# Nanobody substitutions at the strand surface of single-stranded DNA-binding protein 1

A tryptophan, with its broad aromatic ring, marks the site considered here on single-stranded DNA-binding protein 1. It lies on a surface of strands and short loops that mixes nonpolar side chains with charged ones.

Target sequence: MINNVVLIGRLTKDVELRYTPSQVACAQFTLAVNRNFKNQDGQKEADFINCVIWRKSAENLSNWAKKGQLIAITGRIQTRNYENQQGQRVYVTEVVAESFQILEKRDNTANTSSLADSMPDYGPEPDLPF

Starting nanobody sequence: QVQLQESGGGLVQAGGSLRLSCTTSGFISSDDIISWFRQAPGEEREFVGSIILYLNDIRYADSVKGRFTISRDNAKNTFYLQMNSLKTEDTAVYYCARADFPPGDSRGFPLDPWGQGTQVTVSS

Computed backbone of the complex, before any changes:
């Protein structure tokens, strides 16, 4: 059946690469996807979408993308569950990214550590300047 | 919680074959990772092979590649480890395990508790 998702959003944090016991690469990440409208207070809101990407694409994303970068992904929605430390079954809906594209270049400060200065600070997550 | 039961072990001569079964009785997602491990006496558990169901990604340890095959029977919630060309070095207790990957846990793939395993003994 049809299951296809296309998202454009900003990474909420640097992407950490993980490996399964069989050494298959995996990266879990969250995209902040701005809504097309403002709330009653005139502020834009974002949806925070949980995503996962696998194999070589996960390695590439982890290597090439940083917190705050704008990326596009294509993929599908999947549901899964896991048991938390209290023994409870928790159900999760996430996007399995099948491809990604970085949509804007890194900041021009090629020889500095200003990446930390250009990243969003610790303000409320929906207030990221886009 | 998913419960896994291993079966099919036994005594076999070197060069022979066995098929192990791993049966799941609890709720599982098609996105789960099912892995086979083995442990010889006095040694640490060793990865044998795995399948990531929704990727259809099957991987094997180098020591068993070409001799062991992982397969599944979706109708019975059963996973198989077909072991061919067995060697005395394959003697071990074999376990299957389910790896769960919770959201927000960036550090790993926690495994469900180990079962009792099934003994495979390969005689020369």
């Amino acid at each position: 059946m049809i299951n296809n998702v296309v998202l454009i959003g900003r990474l909420t944090k640097d992407v950490e690469l993980r490996y399964t016991p069989s050494q298959v690469a995996c990266a879990q990440f969250t995209l902040a996807v701005n809504r097309n409208f403002k709330n009653q207070d005139g502020q834009k809101e974002a949806d925070f979408i949980n995503c996962v990407i696998w194999r070589k694409s996960a390695e590439n994303l982890s290597n090439w993308a940083k917190k705050g970068q704008l990326i596009a992904i294509t993929g599908r929605i999947q549901t899964r569950n896991y048991e938390n430390q209290q023994g409870q079954r928790v159900y999760v809906t996430e996007v399995v990214a099948e491809s990604f594209q970085i949509l804007e270049k890194r900041d021009n400060t090629a020889n500095t550590s200003s990446l930390a200065d250009s990243m969003p600070d610790y303000g409320p997550e929906p207030d990221l300047p886009f | 919680q998913v419960q896994l039961q291993e079966s099919g072990g036994g005594l076999v001569q070197a060069g022979g074959s066995l098929r192990l079964s791993c049966t799941t009785s609890g709720f599982i997602s098609s996105d789960d990772i099912i892995s086979w491990f083995r442990q010889a006496p006095g040694e640490e558990r060793e990865f044998v092979g795995s399948i990531i169901l929704y990727l259809n990604d099957i991987r094997y340890a180098d020591s068993v590649k070409g001799r062991f095959t992982i397969s599944r029977d979706n109708a019975k919630n059963t996973f198989y480890l077909q072991m061919n060309s067995l060697k005395t070095e394959d003697t071990a207790v074999y376990y299957c395990a389910r790896a769960d990957f919770p959201p927000g846990d960036s550090r790993g793939f926690p495994l469900d508790p180990w079962g009792q395993g099934t003994q495979v003994t390969v005689s020369s």

Residues are numbered sequentially along each chain, without an antibody numbering scheme. However plausible they seem, all structures and binding effects described here are computed, and none is measured. Each variant is made from, and compared with, the best design so far.

## CDR3 and the edge of CDR2

S106->D places a carboxylate in CDR3 of the starting design, whose docking is too uncertain to assign the serine any contacts. With this substitution, the binder is predicted to bind the target less readily. The variant also lacks a reliable pose, so no structural reason can be given, and serine stays.

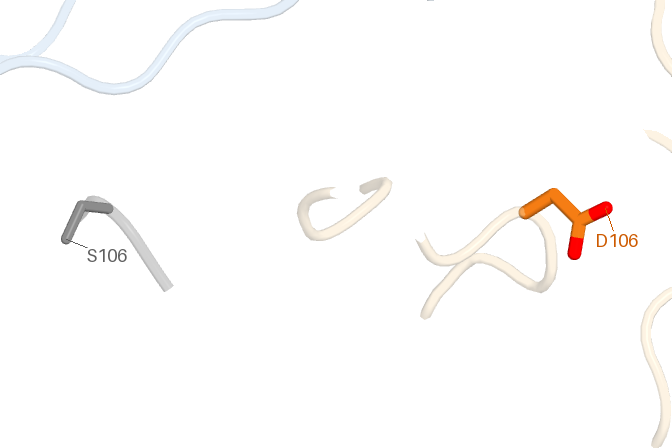
S106->D, with the old binder laid onto the new pose, the old side chain in gray and the new in orange; target residues, otherwise blue, are too distant to appear. Throughout, dashed lines are the polar contacts of just the one model drawn; a bond that most other predictions lack is treated as absent in the text.

R59->G removes a long, positive side chain from CDR2, again with no known contacts to compare. As long as it is included, the binder is expected to underperform the starting design. Placement on the target remains unresolved, leaving the cause open, and arginine is retained.

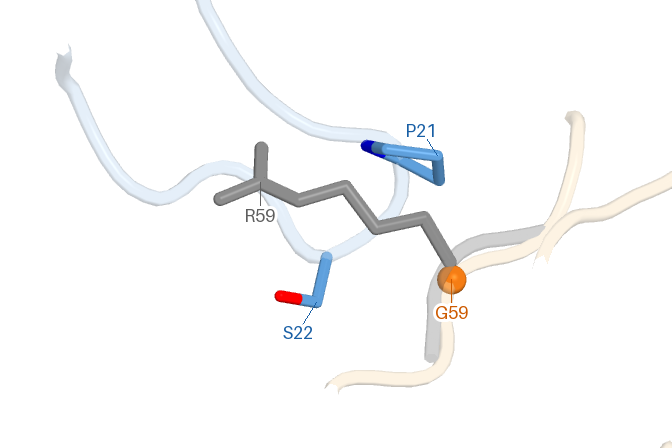
R59->G near target P21 and S22, with the old binder laid onto the new pose.

P102->G exchanges a rigid CDR3 proline, whose partners are likewise undefined, for the most flexible residue. Compared with the starting design, it is predicted to enhance affinity greatly. The complex now has a well-defined pose, in which the G102 backbone hydrogen-bonds to target R80. Proline restricts backbone angles and lacks an amide hydrogen, so glycine probably permits a loop shape that fits against the strands. The substitution is carried forward.

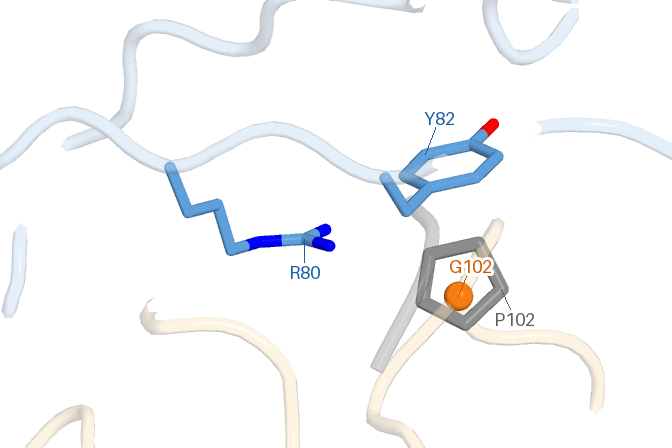
P102->G beside target R80 and Y82.

## CDR1 and CDR3 beside the strand arginines

D31->S alters a CDR1 aspartate that forms a salt bridge with target R80 and rests against target N81 and Y82. For this variant, predicted affinity rises relative to the best design so far. The serine hydrogen-bonds to R80 and the N81 backbone, binder S30 gains contacts with the same residues, and binder I52 meets target W54. A smaller side chain may let CDR1 settle closer to the strand, outweighing the lost salt bridge. S31 is kept alongside G102.

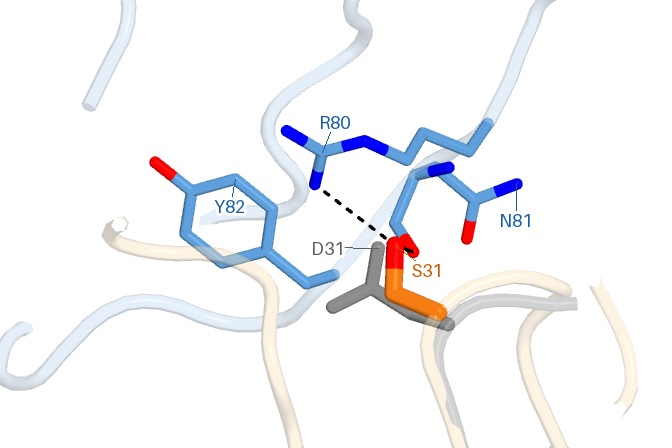
D31->S with target R80, N81 and Y82.

S106->T adds a methyl group to the CDR3 serine, which in the current pose hydrogen-bonds to target E16. In sum, the prediction is a neutral change. Threonine bonds instead to target R18 through both side chain and backbone, while binder F101 and D105 lose their backbone bonds to that arginine. The gains and losses appear to cancel, and serine stays.

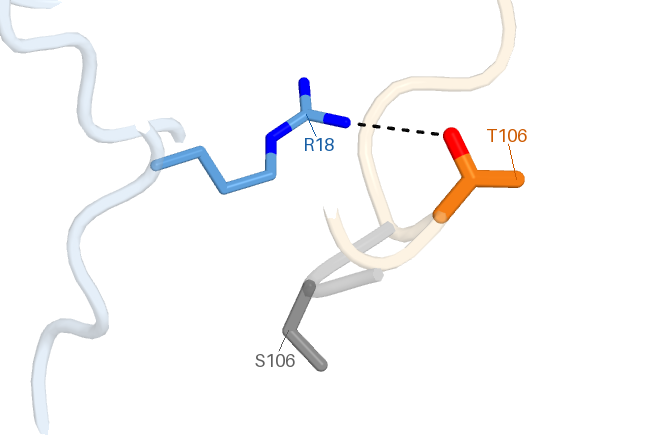
S106->T near target R18, with the old binder laid onto the new pose.

## CDR2 between the target tryptophan and the S22 loop

Y54->R replaces a CDR2 tyrosine that lies against target W54, Q78, R80, E94 and V96, with hydrogen bonds to Q78 and E94. Were the binder to take it on, the predicted result would be a large loss of binding. Arginine still reaches W54 and Q78 and forms a salt bridge with E94, but it brings positive charge close to target R80, and binder S30 and S31 lose their contacts there. Repulsion and the missing ring probably outweigh the new ion pair. Tyrosine is retained.

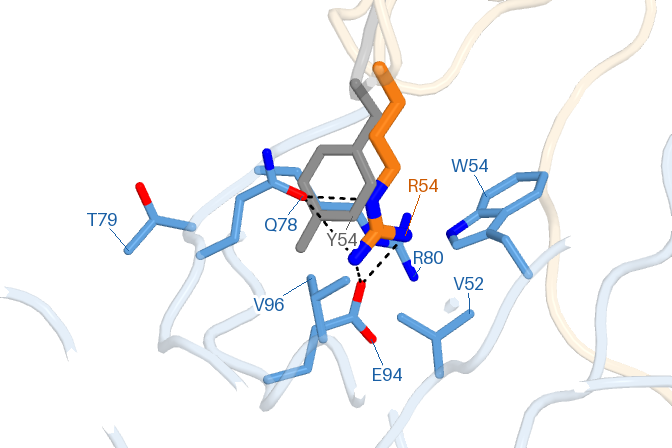
Y54->R among target W54, Q78, R80, E94 and V96.

D57->W puts a bulky ring in place of the CDR2 aspartate that pairs with target R55. So modified, the binder is predicted to bind far less readily. The tryptophan leans on target W54 and R55, but the salt bridge is gone, and binder Y54 loses its hydrogen bond to the target Q78 backbone. The added bulk may displace neighboring residues, and the variant is set aside.

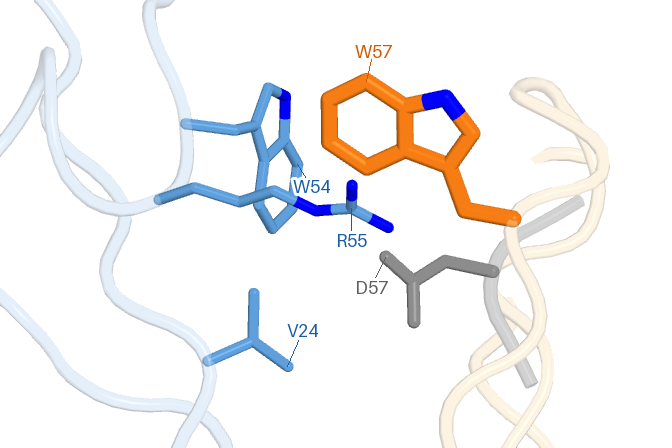
D57->W with target V24, W54 and R55.

D57->A trims the same salt-bridging aspartate to a methyl group. With alanine in place, the binder is expected to underperform the best design so far. It only grazes target R55, and new contacts from binder A99 and L111 to target P21 do not compensate. Both replacements suggest that the charge pair matters, with tryptophan perhaps paying an extra steric cost. Aspartate stays.

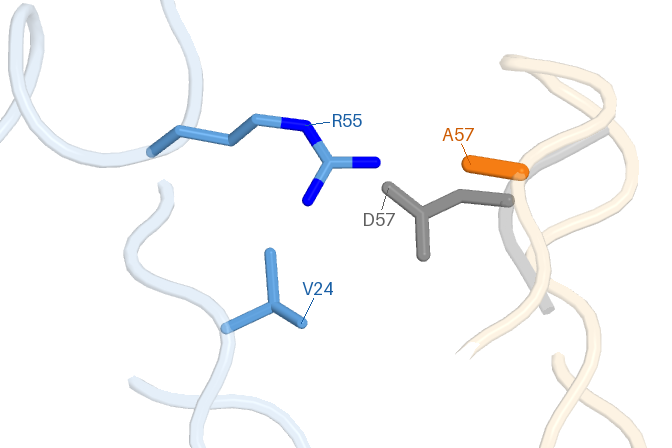
D57->A with target V24 and R55.

S50->M lengthens a CDR2 residue whose hydroxyl hydrogen-bonds to target S22. Compared with the best design so far, it is predicted to reduce affinity sharply. Methionine presses against target T20 and S22 without that bond, and binder Y54 again loses its bond to the target Q78 backbone. Space beside this loop seems limited, so a long side chain may shift CDR2. Serine is retained.

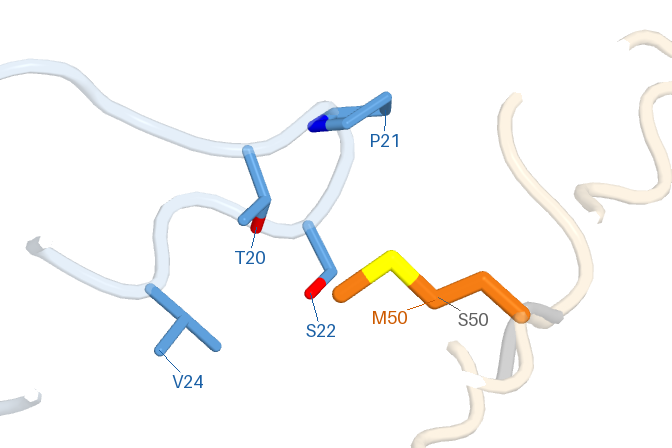
S50->M beside target T20, P21, S22 and V24.

## CDR3 across the strands

G104->N gives an amide side chain to a CDR3 glycine in only slight contact with target R18 and Q28. For this variant, computed affinity stays level. Asparagine rests on Q28 and binder F101 gains contact with target C26, with no evident benefit. The position appears to have room for a modest side chain, but the substitution is not carried forward.

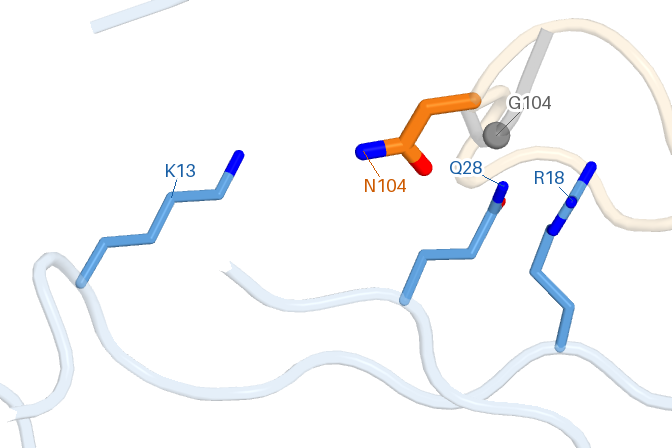
G104->N near target K13, R18 and Q28.

D100->Q neutralizes a CDR3 aspartate at the fringe of target Y82 and E83. The predicted balance is an improvement. Glutamine touches these residues just as lightly, so its own contacts do not explain the result. Elsewhere, binder F101 gains packing with target C26 and V52, as does binder S31 with Y82, while hydrogen bonds from binder S31 to target R80 and binder S50 to target S22 lapse. Relief of repulsion from E83, or better seating of F101, may be responsible. Q100 is carried forward.

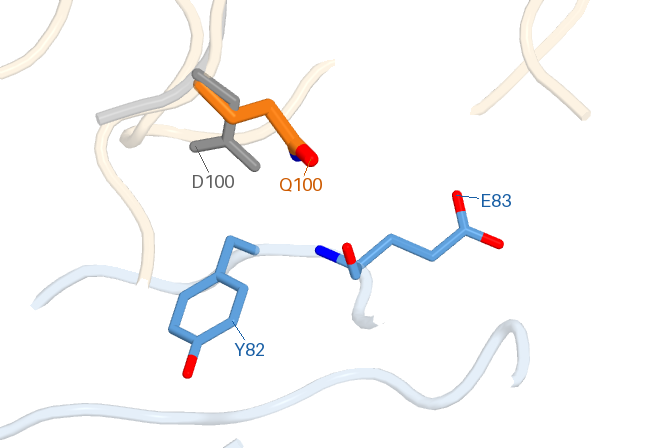
D100->Q near target Y82 and E83.

F109->Y adds a hydroxyl to the CDR3 ring nestled against target R18, Y19, T20 and C26. Were the binder to adopt it, the modelled result would be a large loss of binding. Tyrosine keeps the same neighbors, but the backbone of binder G108 loses its hydrogen bond to R18. The contacts only partly explain so large an effect; the hydroxyl may be hard to accommodate in a snug site. Phenylalanine stays.

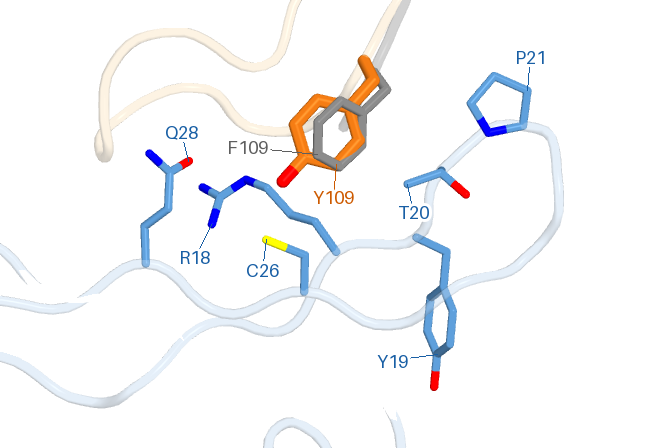
F109->Y against target R18, Y19, T20 and C26.

F109->R trades that same packed ring for a flexible, charged chain. Carrying arginine, the binder is predicted to bind far less readily. The new residue leaves the patch altogether and hydrogen-bonds to the target E83 backbone, while binder I52, R59 and F101 lose packing with target T20, S22 and C26, respectively. Together with the tyrosine variant, this suggests a need for a plain nonpolar ring, and F109 is retained.

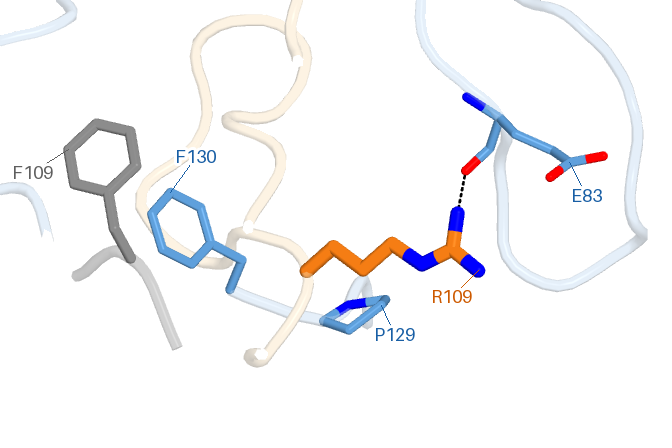
F109->R with target E83, P129 and F130, the old binder laid onto the new pose.

## The CDR loops around target N81, S22 and W54

S31->E introduces a long acidic side chain where the CDR1 serine now pairs backbone to backbone with target N81, makes a further bond to that backbone and touches target Y82. As long as glutamate is present, the binder is expected to fall far behind the best design so far. E31 merely lies against target R80, and the bond from binder Y54 to the target Q78 backbone disappears. The longer chain probably prevents close pairing with the strand, so serine stays.

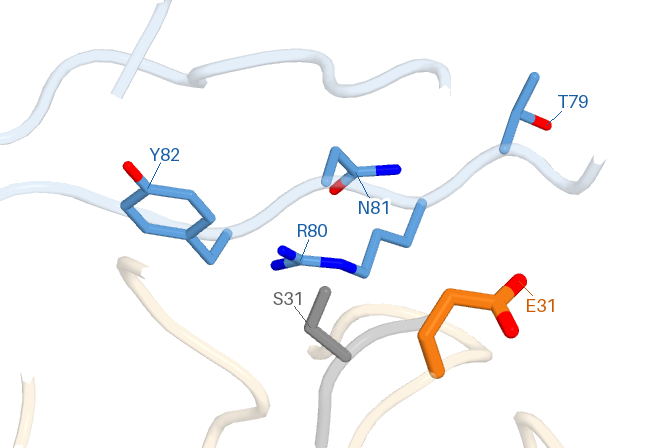
S31->E alongside target T79, R80, N81 and Y82.

S50->E places a carboxylate at the CDR2 serine, which by now only brushes target S22. Compared with the best design so far, it is predicted to reduce affinity. Glutamate hydrogen-bonds to target T20 and S22, yet binder Y54 loses its bond to the target Q78 backbone, as it does with methionine. Length is the likely shared problem, perhaps softened here by the polar contacts. The variant is set aside.

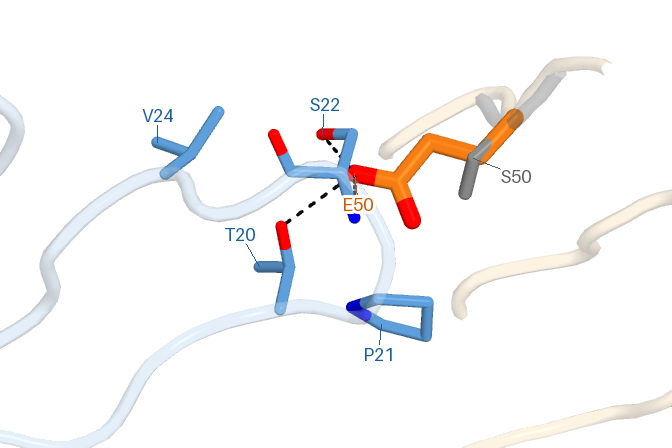
S50->E beside target T20, P21, S22 and V24.

F101->M replaces a CDR3 ring that spans target C26, Q28, V52, W54 and R80. Overall, the change is computed to be neutral. Methionine keeps the packing with W54 and R80, and its backbone hydrogen bond moves from R80 to target R18. A flexible hydrophobic chain seems adequate here, possibly helped by a restored bond from binder S31 to target R80. With no advantage predicted, phenylalanine stays.

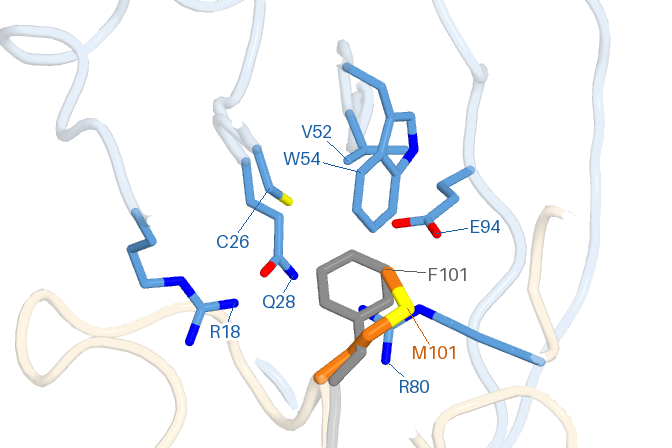
F101->M among target R18, C26, Q28, V52, W54 and R80.

S31->T keeps the hydroxyl but adds a methyl branch to the CDR1 serine held against target N81 and Y82. For this variant, predicted affinity falls steeply. Threonine contacts target R80 in place of those partners, and binder Y54 loses its hydrogen bonds with target Q78 and its packing against R80. Since aspartate, glutamate and neutral threonine all rank below serine, size and shape probably matter more than charge here. Serine is retained.

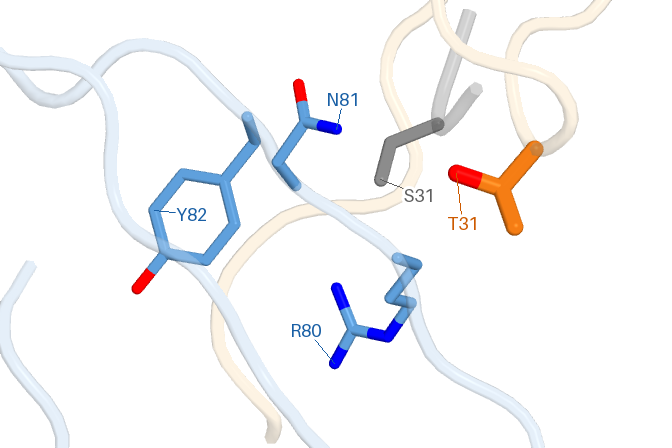
S31->T alongside target R80, N81 and Y82.

## The interface as a whole

The best design overall is D31->S + D100->Q + P102->G. It has a confidently modelled interface and is predicted to bind far better than the starting nanobody.

Final sequence: QVQLQESGGGLVQAGGSLRLSCTTSGFISSSDIISWFRQAPGEEREFVGSIILYLNDIRYADSVKGRFTISRDNAKNTFYLQMNSLKTEDTAVYYCARAQFGPGDSRGFPLDPWGQGTQVTVSS

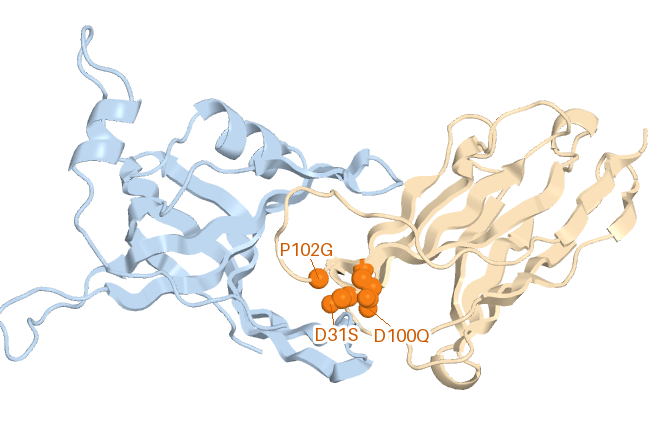
The final complex, with the target in pale blue, the binder in pale orange and the side chains that differ from the start as orange spheres.

The predictions favor a binder that covers the strand surface with large, mostly nonpolar side chains. Binder Y54 packs beside target W54 while hydrogen-bonding to target Q78 and E94, and binder F109 fits against target R18, Y19, T20 and C26. Binder position 101 accepts either phenylalanine or methionine. An aspartate at binder position 57 complements target R55, whereas neutral glutamine is preferred to aspartate at position 100, near target E83.

Around these anchors, the predictions favor small binder residues: glycine at 102 for backbone contact with target R80, serine at 31 for pairing with target N81, and serine at 50 beside the target S22 loop. Binder positions 104 and 106 tolerate asparagine and threonine, respectively. The binder features to avoid are proline at 102, longer or branched chains at 31, long chains at 50, arginine at 54 or 109, a ring hydroxyl at 109 and loss of the acid at 57. Glycine at 59 and aspartate at 106 are also disfavored, though only in comparisons without a reliable pose. New local contacts are not predicted to pay off when they come at the cost of the bond between binder Y54 and the target Q78 backbone.